The target was the pyridoxal phosphate homeostasis protein of Saprospirales, or possibly a single domain of it, and the binder was a helical minibinder of 63 residues.

Target sequence: MTAEQQDNYEIIQREMTMAGARLIAISKTHPVEKIQAYYDLGHRDFGENRVAEFLEKQAVLPADINWHFIGHLQRNKVKELVGKIGLIHSVDSPRLLREINKQAVKADTQVEVLLQFHIAAEESKYGLTAKVAKEMLRDPELKLPGVRIKGVMGMATYTDIDEQIADEFQQLKDIFDELKSEFFADDPHFREISMGMSGDYPIALEKGSTMVRVGSLLFGNRNYG

Starting binder sequence: SELERGWERFRAEYARLMAQDEEPRSRAFTLYFKFALEVLGRYGWAQYFAVVYRERALARRLR

Predicted starting complex, target first:
Amino acid sequence: MTAEQQDNYEIIQREMTMAGARLIAISKTHPVEKIQAYYDLGHRDFGENRVAEFLEKQAVLPADINWHFIGHLQRNKVKELVGKIGLIHSVDSPRLLREINKQAVKADTQVEVLLQFHIAAEESKYGLTAKVAKEMLRDPELKLPGVRIKGVMGMATYTDIDEQIADEFQQLKDIFDELKSEFFADDPHFREISMGMSGDYPIALEKGSTMVRVGSLLFGNRNYG
Amino acid sequence: SELERGWERFRAEYARLMAQDEEPRSRAFTLYFKFALEVLGRYGWAQYFAVVYRERALARRLR
Repeated sequence: MTAEQQDNYEIIQREMTMAGARLIAISKTHPVEKIQAYYDLGHRDFGENRVAEFLEKQAVLPADINWHFIGHLQRNKVKELVGKIGLIHSVDSPRLLREINKQAVKADTQVEVLLQFHIAAEESKYGLTAKVAKEMLRDPELKLPGVRIKGVMGMATYTDIDEQIADEFQQLKDIFDELKSEFFADDPHFREISMGMSGDYPIALEKGSTMVRVGSLLFGNRNYG
Repeated sequence: SELERGWERFRAEYARLMAQDEEPRSRAFTLYFKFALEVLGRYGWAQYFAVVYRERALARRLR
């Protein structure tokens, strides 16, 4: 950990504390020693993108880390996360949500998730629309005893246009408010908005983010060695 | 005006780092974050977001 990386961490963590938000340290591609360094500073929220990498890291790092799964999750990998992951951010389809519920029920446990929405201008086959999410949640045959939906997740377009980023984050906030009002009004656990990364987290805070996901400011660039 | 003088000092130090340093980007990003945090602590969220939008190009280099 460089002095600059430690400064960045302390600055961002102070901003999170003042905003009432959480910093998720995105540790993908980085060795466990770098994770341990932030853990020794008191940090507990880490995010991973790949199931195999997460499992290897969790097996050798302290048990009180709150692990977040941020990457695209294939249905056939869900069983491996149940009972081990703290929060899955990347639930981007009704089929994936039903698979998580199935595996959680089979394991006699509950899995906490966020619903991932497509809010960026880039075309992507991943992410829910508000229409699809509402149709799913209105279905009277939908039973999810193995899942606790804690909120929403999204990513803004990769762009220099501040107003576009702000509008996209506002869109996710609006989706959150609509879902809360219609489906989760009496559920205190539905409260999370995971949006904002190294290049746009201040705008995400302005728009009501409760979780930001920061990688390179904390761990540096990927090694190509 | 006190805030504006702070922005002028920040911009001057940023320009100095970018002109003279062999690897100026990480130091410049840290300088920006320290300035934004100082503004937040002294002037509150409205002025913090004003710094964010005015200096947005620096923040975007971290994406």

The site was largely helical. On one side, the target's N-terminal helix presented Ile11 and Met18 among polar residues such as Asn8, Arg14 and Glu15. On the other, Pro202 and Ile203 lay near the acidic Asp160, Asp162 and Glu206. The binder faced this surface with its second and third helices.

All structures and changes in binding were computed, and none was measured in the laboratory. Each design was made from, and compared with, the best one so far, called the template.

## Design 1: V52W/Y53H/R56N

For the V52W/Y53H/R56N variant, the predicted strength of binding shrank sharply. In the template's third helix, Val52 rested on the target's Pro202, Tyr53 hydrogen-bonded to Glu206, and Arg56 formed a salt bridge with Asp162. The variant could not be placed reliably. Crowding by tryptophan and the loss of polar partners were both plausible causes.

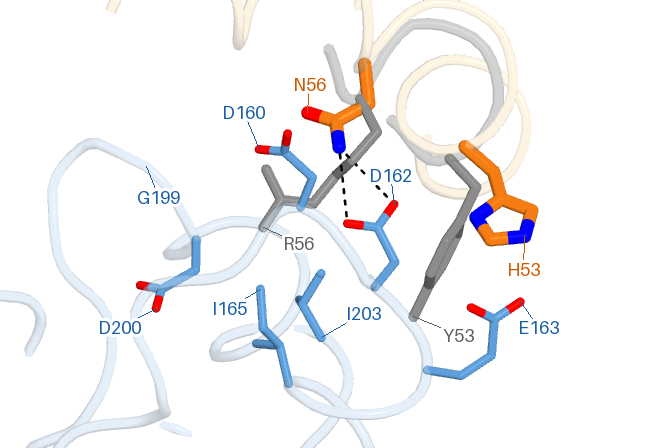
Y53H and R56N near the target's Asp162, Gly199 and Ile203, with old side chains in gray, new ones in orange and target residues in blue. In every panel, a dashed line is a polar contact in that particular model; a bond that most other predictions lack is treated as absent in the text.

## Design 2: Y48N

Given Y48N, the binder was expected to bind the target far worse. Tyr48, in the third helix, had lain against the target's Glu15 and Pro202 and hydrogen-bonded to the glutamate. Asparagine was probably too short to do either job, although no dependable structure emerged to show this.

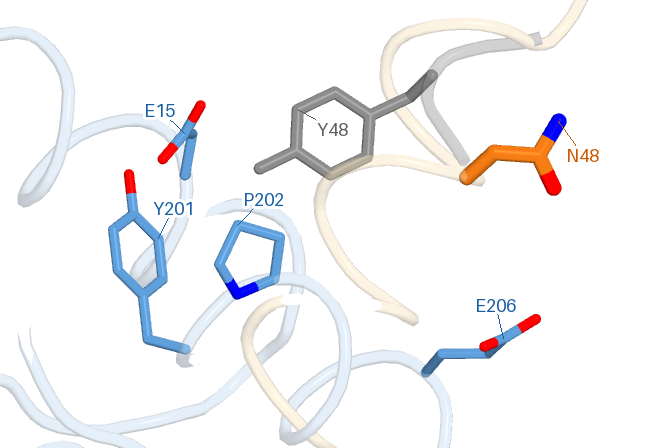
Y48N laid onto the template's pose, beside the target's Glu15 and Pro202.

## Design 3: L37S/V52R

The binder was altered by L37S/V52R, and its modelled grip was greatly loosened. Leu37, in the second helix, had covered the target's Ile11 and Arg14, while Val52 met Pro202. With the new binding mode uncertain, it could only be inferred that a small polar residue and a long charged one served this nonpolar packing poorly.

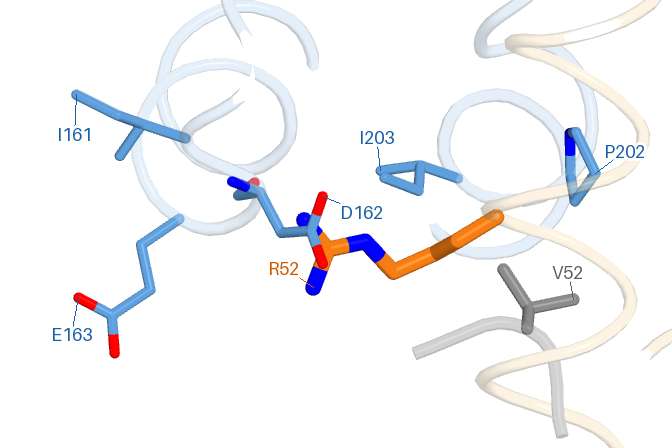
V52R superimposed on the template's pose, near the target's Asp162, Pro202 and Ile203.

## Design 4: R56L

Predicted engagement of the target by the R56L variant waned markedly, leaving no well-defined complex. Besides pairing with the target's Asp162, Arg56 had leaned on Ile203 and hydrogen-bonded to the backbone of Gly199. Leucine offered hydrocarbon alone, which suggested that arginine's reach and charged tip mattered.

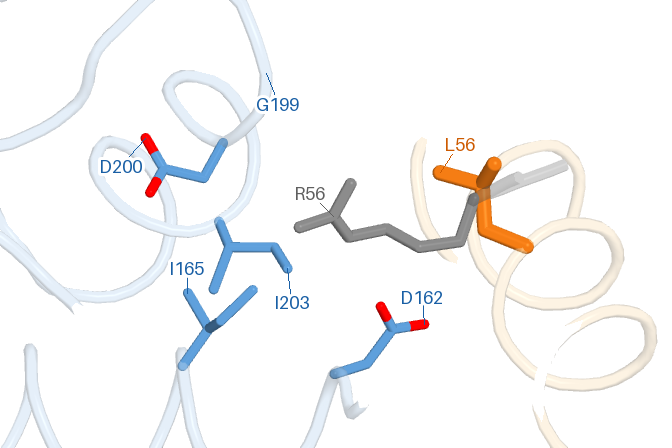
R56L laid onto the template's pose, among the target's Asp162, Gly199 and Ile203.

## Design 5: L37Q/R63G

For L37Q/R63G, computed binding strength fell steeply, and the binder's position became uncertain. Glutamine put a polar amide where Leu37 had met the target's Ile11, and glycine removed a C-terminal side chain that only grazed Gly199. The leucine had more contact to lose, but neither swap was tested alone.

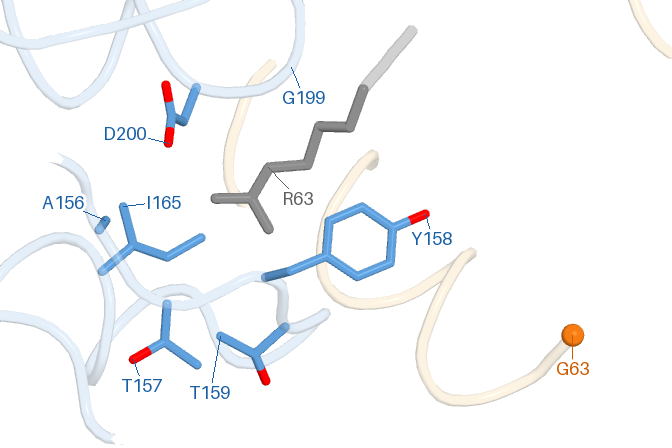
R63G overlaid on the template's pose, near the target's Thr159 and Gly199.

## Design 6: F49H/R63E

With F49H/R63E, the binder was predicted to bind much more weakly. Phe49, in the third helix, had rested against the target's Glu206. Histidine supplied a smaller, more polar ring, while Glu63 brought negative charge toward an acidic region. Either might have explained the failure to dock convincingly.

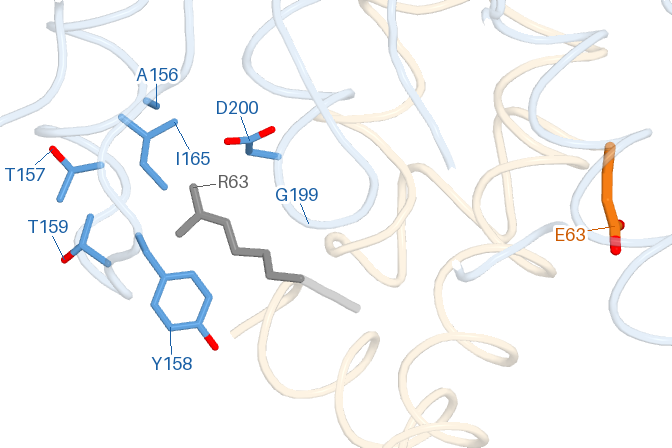
R63E laid onto the template's pose, near the target's Gly199 and Asp200.

## Design 7: A12E/Q20E/W45F

The swaps A12E/Q20E/W45F were introduced, and the predicted grip slackened severely. Ala12, in the first helix, and Gln20, in the following loop, had no lasting contact with the target, whereas Trp45 in the third helix covered its Met18 and Ala19. Without a trustworthy complex, the effect of the smaller ring could not be separated from that of the added charges.

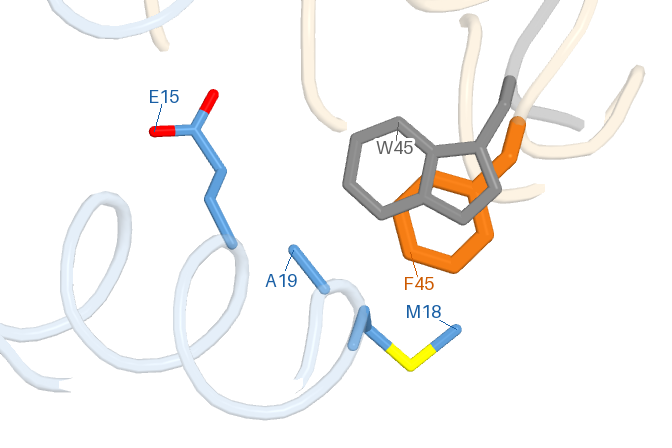
W45F beside the target's Glu15, Met18 and Ala19.

## Design 8: R56V

Modelled engagement by the R56V variant dropped heavily, and its orientation was unresolved. Valine, like leucine, could reproduce neither the salt bridge to the target's Asp162 nor the hydrogen bond to Gly199. Its branching may also have suited the helix poorly, but the shared loss of polar contacts was the simpler explanation.

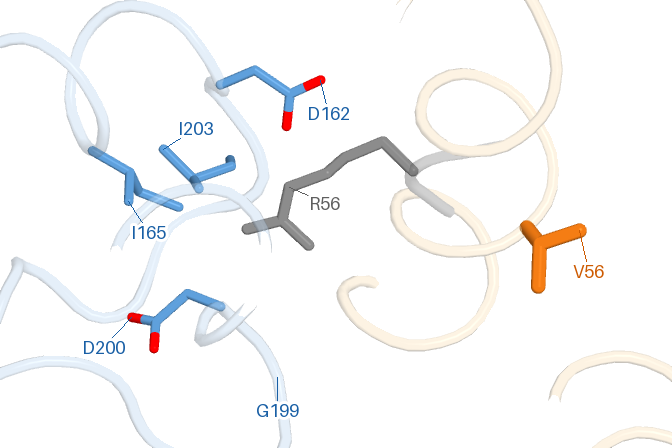
R56V superimposed on the template's pose, facing the target's Asp162, Gly199 and Ile203.

## Design 9: F49R

For the F49R variant, expected binding strength declined greatly. Arginine might in principle have paired with the target's Glu206, against which Phe49 had lain, but no reliable arrangement appeared. A nearby opposite charge seemed insufficient to compensate for the lost nonpolar ring.

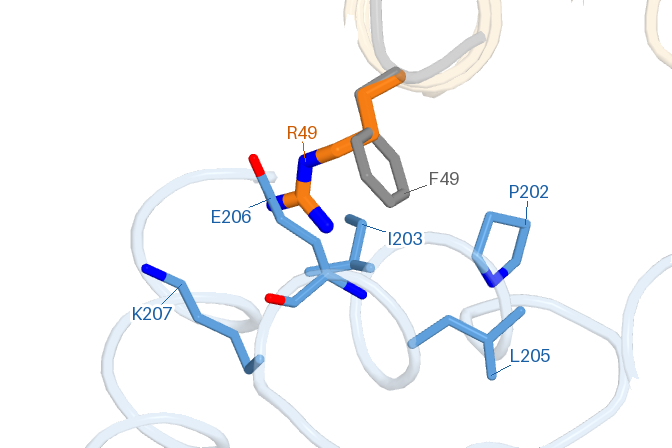
F49R laid onto the template's pose, by the target's Leu205, Glu206 and Lys207.

## Design 10: F33Y/F49Y/R63Y

Given F33Y/F49Y/R63Y, the binder was predicted to bind worse, and the starting sequence remained the template. Phe33, in the second helix, had sat among the target's Ile11, Tyr201 and Leu217. A hydroxyl there or at position 49 may have been costly to bury, though the uncertain placement and the accompanying loss of Arg63 left the cause open.

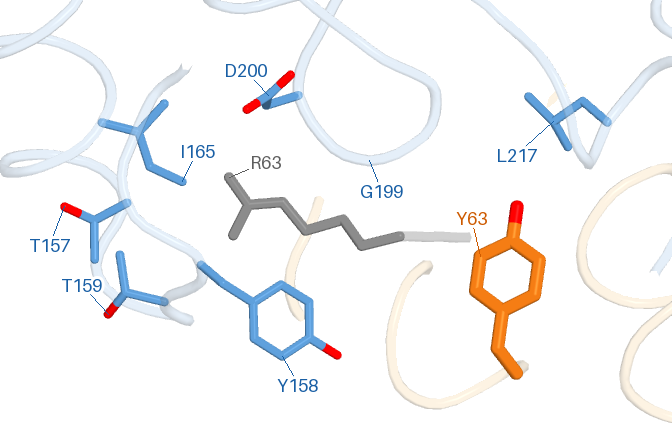
R63Y overlaid on the template's pose, near the target's Thr159, Gly199 and Leu217.

## Design 11: F33L

The binder was altered by F33L, which greatly tightened its predicted grip, and this design became the template. Leu33 retained the target's Ile11 and Tyr201 as partners and exchanged Leu217 for Asn8, while the binder's Thr30 came to rest on Glu4. The smaller, still hydrophobic side chain probably let the second helix settle more comfortably against the target's N-terminal helix.

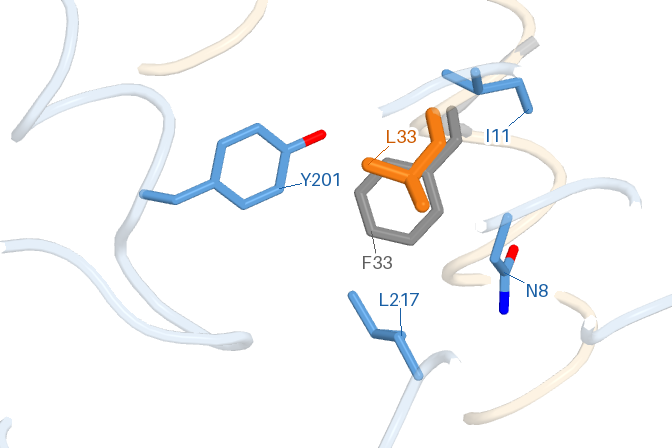
F33L among the target's Asn8, Ile11, Tyr201 and Leu217.

## Design 12: L37G/R63M

Computed engagement by the L37G/R63M variant waned. Gly37 gave up the packing against the target's Ile11 and Arg14 and merely brushed Glu15. Met63 reached the target's Leu217, and the binder's Arg61 gained a salt bridge to Asp160, but these apparently did not offset the missing leucine or glycine's tendency to destabilize a helix.

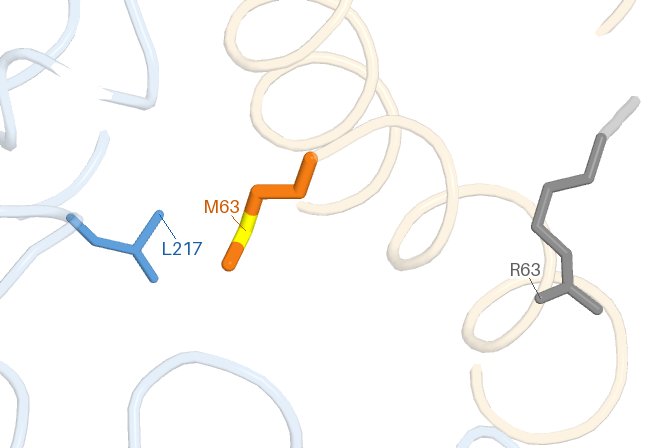
R63M beside the target's Leu217, with the template laid onto the new pose.

## Design 13: Y48F

For the Y48F variant, modelled binding strength shrank drastically. The ring still lay against the target's Glu15 and Pro202, but the hydrogen bond to Glu15 was gone. Because only a hydroxyl had been removed, that bond appeared to be a major part of the tyrosine's contribution.

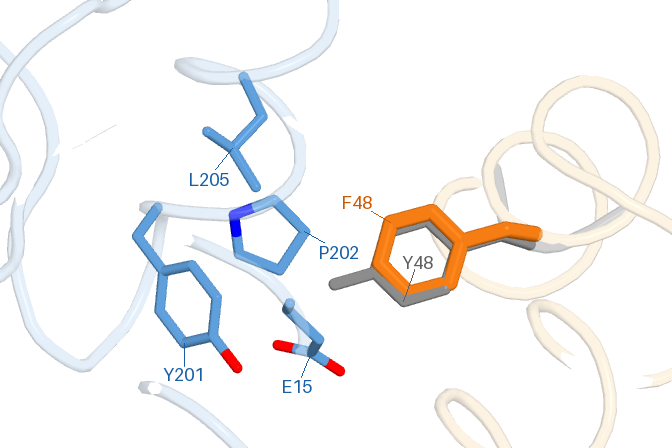
Y48F against the target's Glu15 and Pro202.

## Design 14: K34R/W45F/Y53R

With K34R/W45F/Y53R, the binder was expected to bind far less well. In the template, Lys34 of the second helix touched the target's Ile11 and formed a salt bridge with Asp7, Trp45 covered Met18 and Ala19, and Tyr53 spanned Asp162, Ile203 and Glu206. The variant yielded no credible complex, so its contacts could not explain the loss.

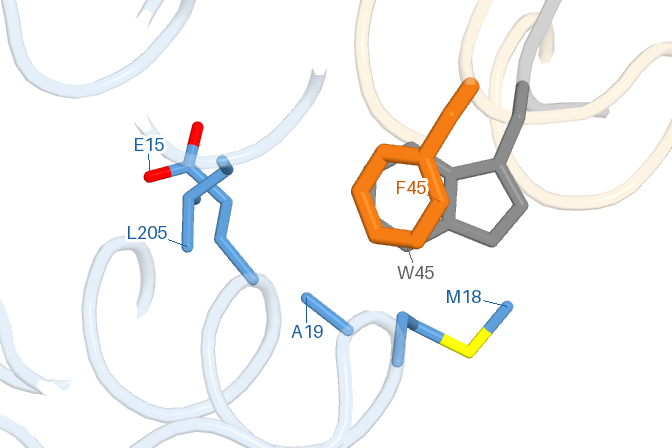
W45F near the target's Met18, Ala19 and Leu205.

## Design 15: P24G/G41E

The binder received P24G/G41E, its computed grip tightened, and both swaps were carried forward. Neither of these second-helix positions had held steady contact with the target. Glu41 now formed a salt bridge with the target's Arg14 and lay against Met18, while Gly24 stayed off the interface. Near the target's Glu4, the binder's Arg27 gained packing and Thr30 lost contact. The new charge pair was a plausible source of the gain, although an effect of Gly24 on the backbone could not be excluded.

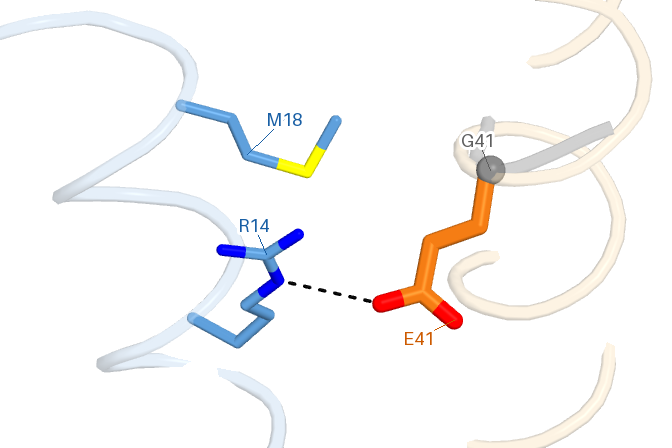
G41E beside the target's Arg14 and Met18.

## Design 16: F29E/T30S/Y53R

Predicted engagement by the F29E/T30S/Y53R variant intensified, making it the template. In the second helix, Glu29 preserved the contact with the target's Leu217, and Ser30 kept the hydrogen bond to Asn8 while taking over from Arg27 in packing against Glu4. Arg53 relinquished the target's Ile203 but replaced the hydrogen bond to Glu206 with a salt bridge, and Phe49 gained contact with Leu205. The benefit could not be assigned to any one swap.

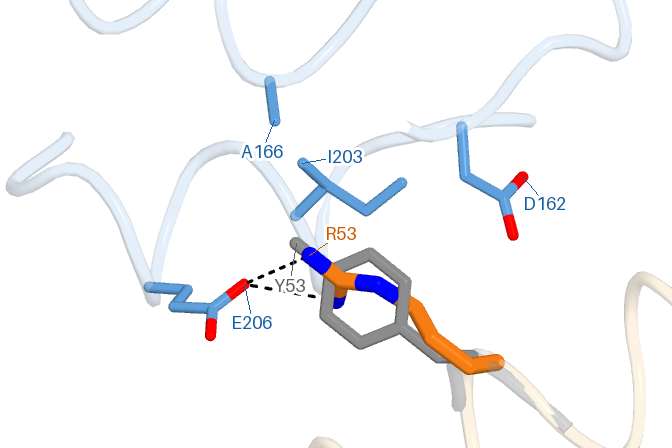
Y53R among the target's Asp162, Ile203 and Glu206.

## Design 17: S30T/W45F/R53Y

For S30T/W45F/R53Y, predicted binding strength persisted about unchanged, and the template was retained. Thr30 still bonded to the target's Asn8, Phe45 kept Met18 and Ala19 but lost Leu205, and Tyr53 recovered its former contacts. Glu29 parted from the target's Leu217. Unless opposing effects cancelled, the swapped positions tolerated either residue. This cast suspicion on the added glutamates in design 7 and on K34R in design 14, although those designs had different templates.

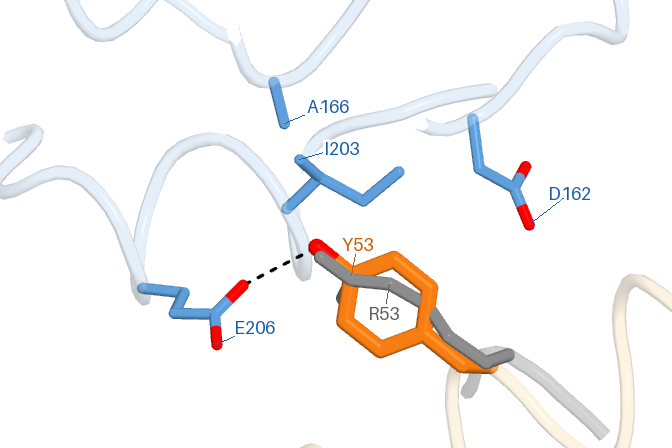
R53Y facing the target's Asp162, Ile203 and Glu206.

## Design 18: R27H/Y48V

Given R27H/Y48V, the binder was predicted to bind far worse. Val48 no longer held the target's Glu15 or Pro202, and the binder's Lys34 lost its salt bridge to Asp7. Early in the second helix, His27 and Ser30 gained hydrogen bonds to the target's Glu4. In light of the other swaps at position 48, removal of the tyrosine probably outweighed those additions.

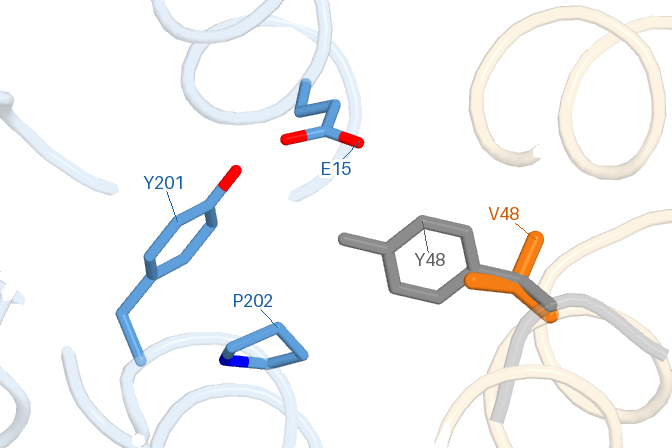
Y48V near the target's Glu15, Tyr201 and Pro202.

## What the predictions favored

Design 16 was the best overall, with predicted binding far stronger than that of the start and a confidently modelled interface. It carried P24G/F29E/T30S/F33L/G41E/Y53R.

Final binder sequence: SELERGWERFRAEYARLMAQDEEGRSRAESLYLKFALEVLERYGWAQYFAVVRRERALARRLR

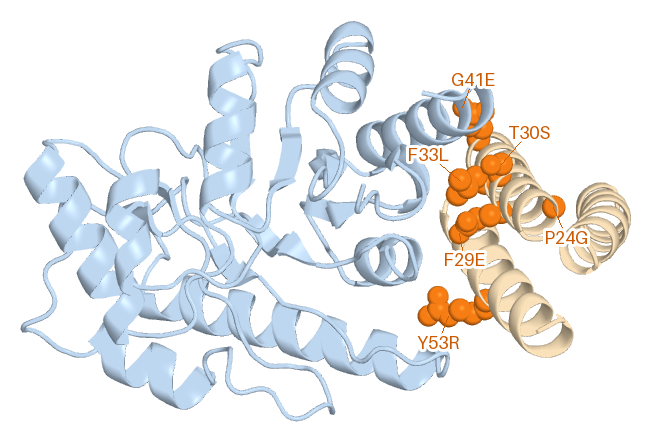
The final complex, with the target in pale blue, the binder in pale orange and side chains that differ from the start as orange spheres.

On the binder's second helix, the predictions favored leucines at positions 33 and 37 over the target's Ile11, F33L being the only gain traced to a single swap. Polar partners surrounded this core: a small hydroxyl side chain at 30 for the target's Asn8, lysine at 34 for Asp7 and glutamate at 41 for Arg14.

On the third helix, they favored tyrosine at 48, with its hydroxyl on the target's Glu15, phenylalanine at 49 against Leu205 and Glu206, and arginine at 56 reaching Asp162 and Gly199. Position 45 appeared to accept tryptophan or phenylalanine over Met18, and position 53 tyrosine or arginine opposite Glu206.

The changes most clearly disfavored were removing the hydroxyl or ring of Tyr48, placing arginine at 49, and replacing Arg56 with an aliphatic residue. Glycine or polar residues at 37, and bulky replacements for Val52 over the target's Pro202, also seemed best avoided, although that evidence came only from combined swaps.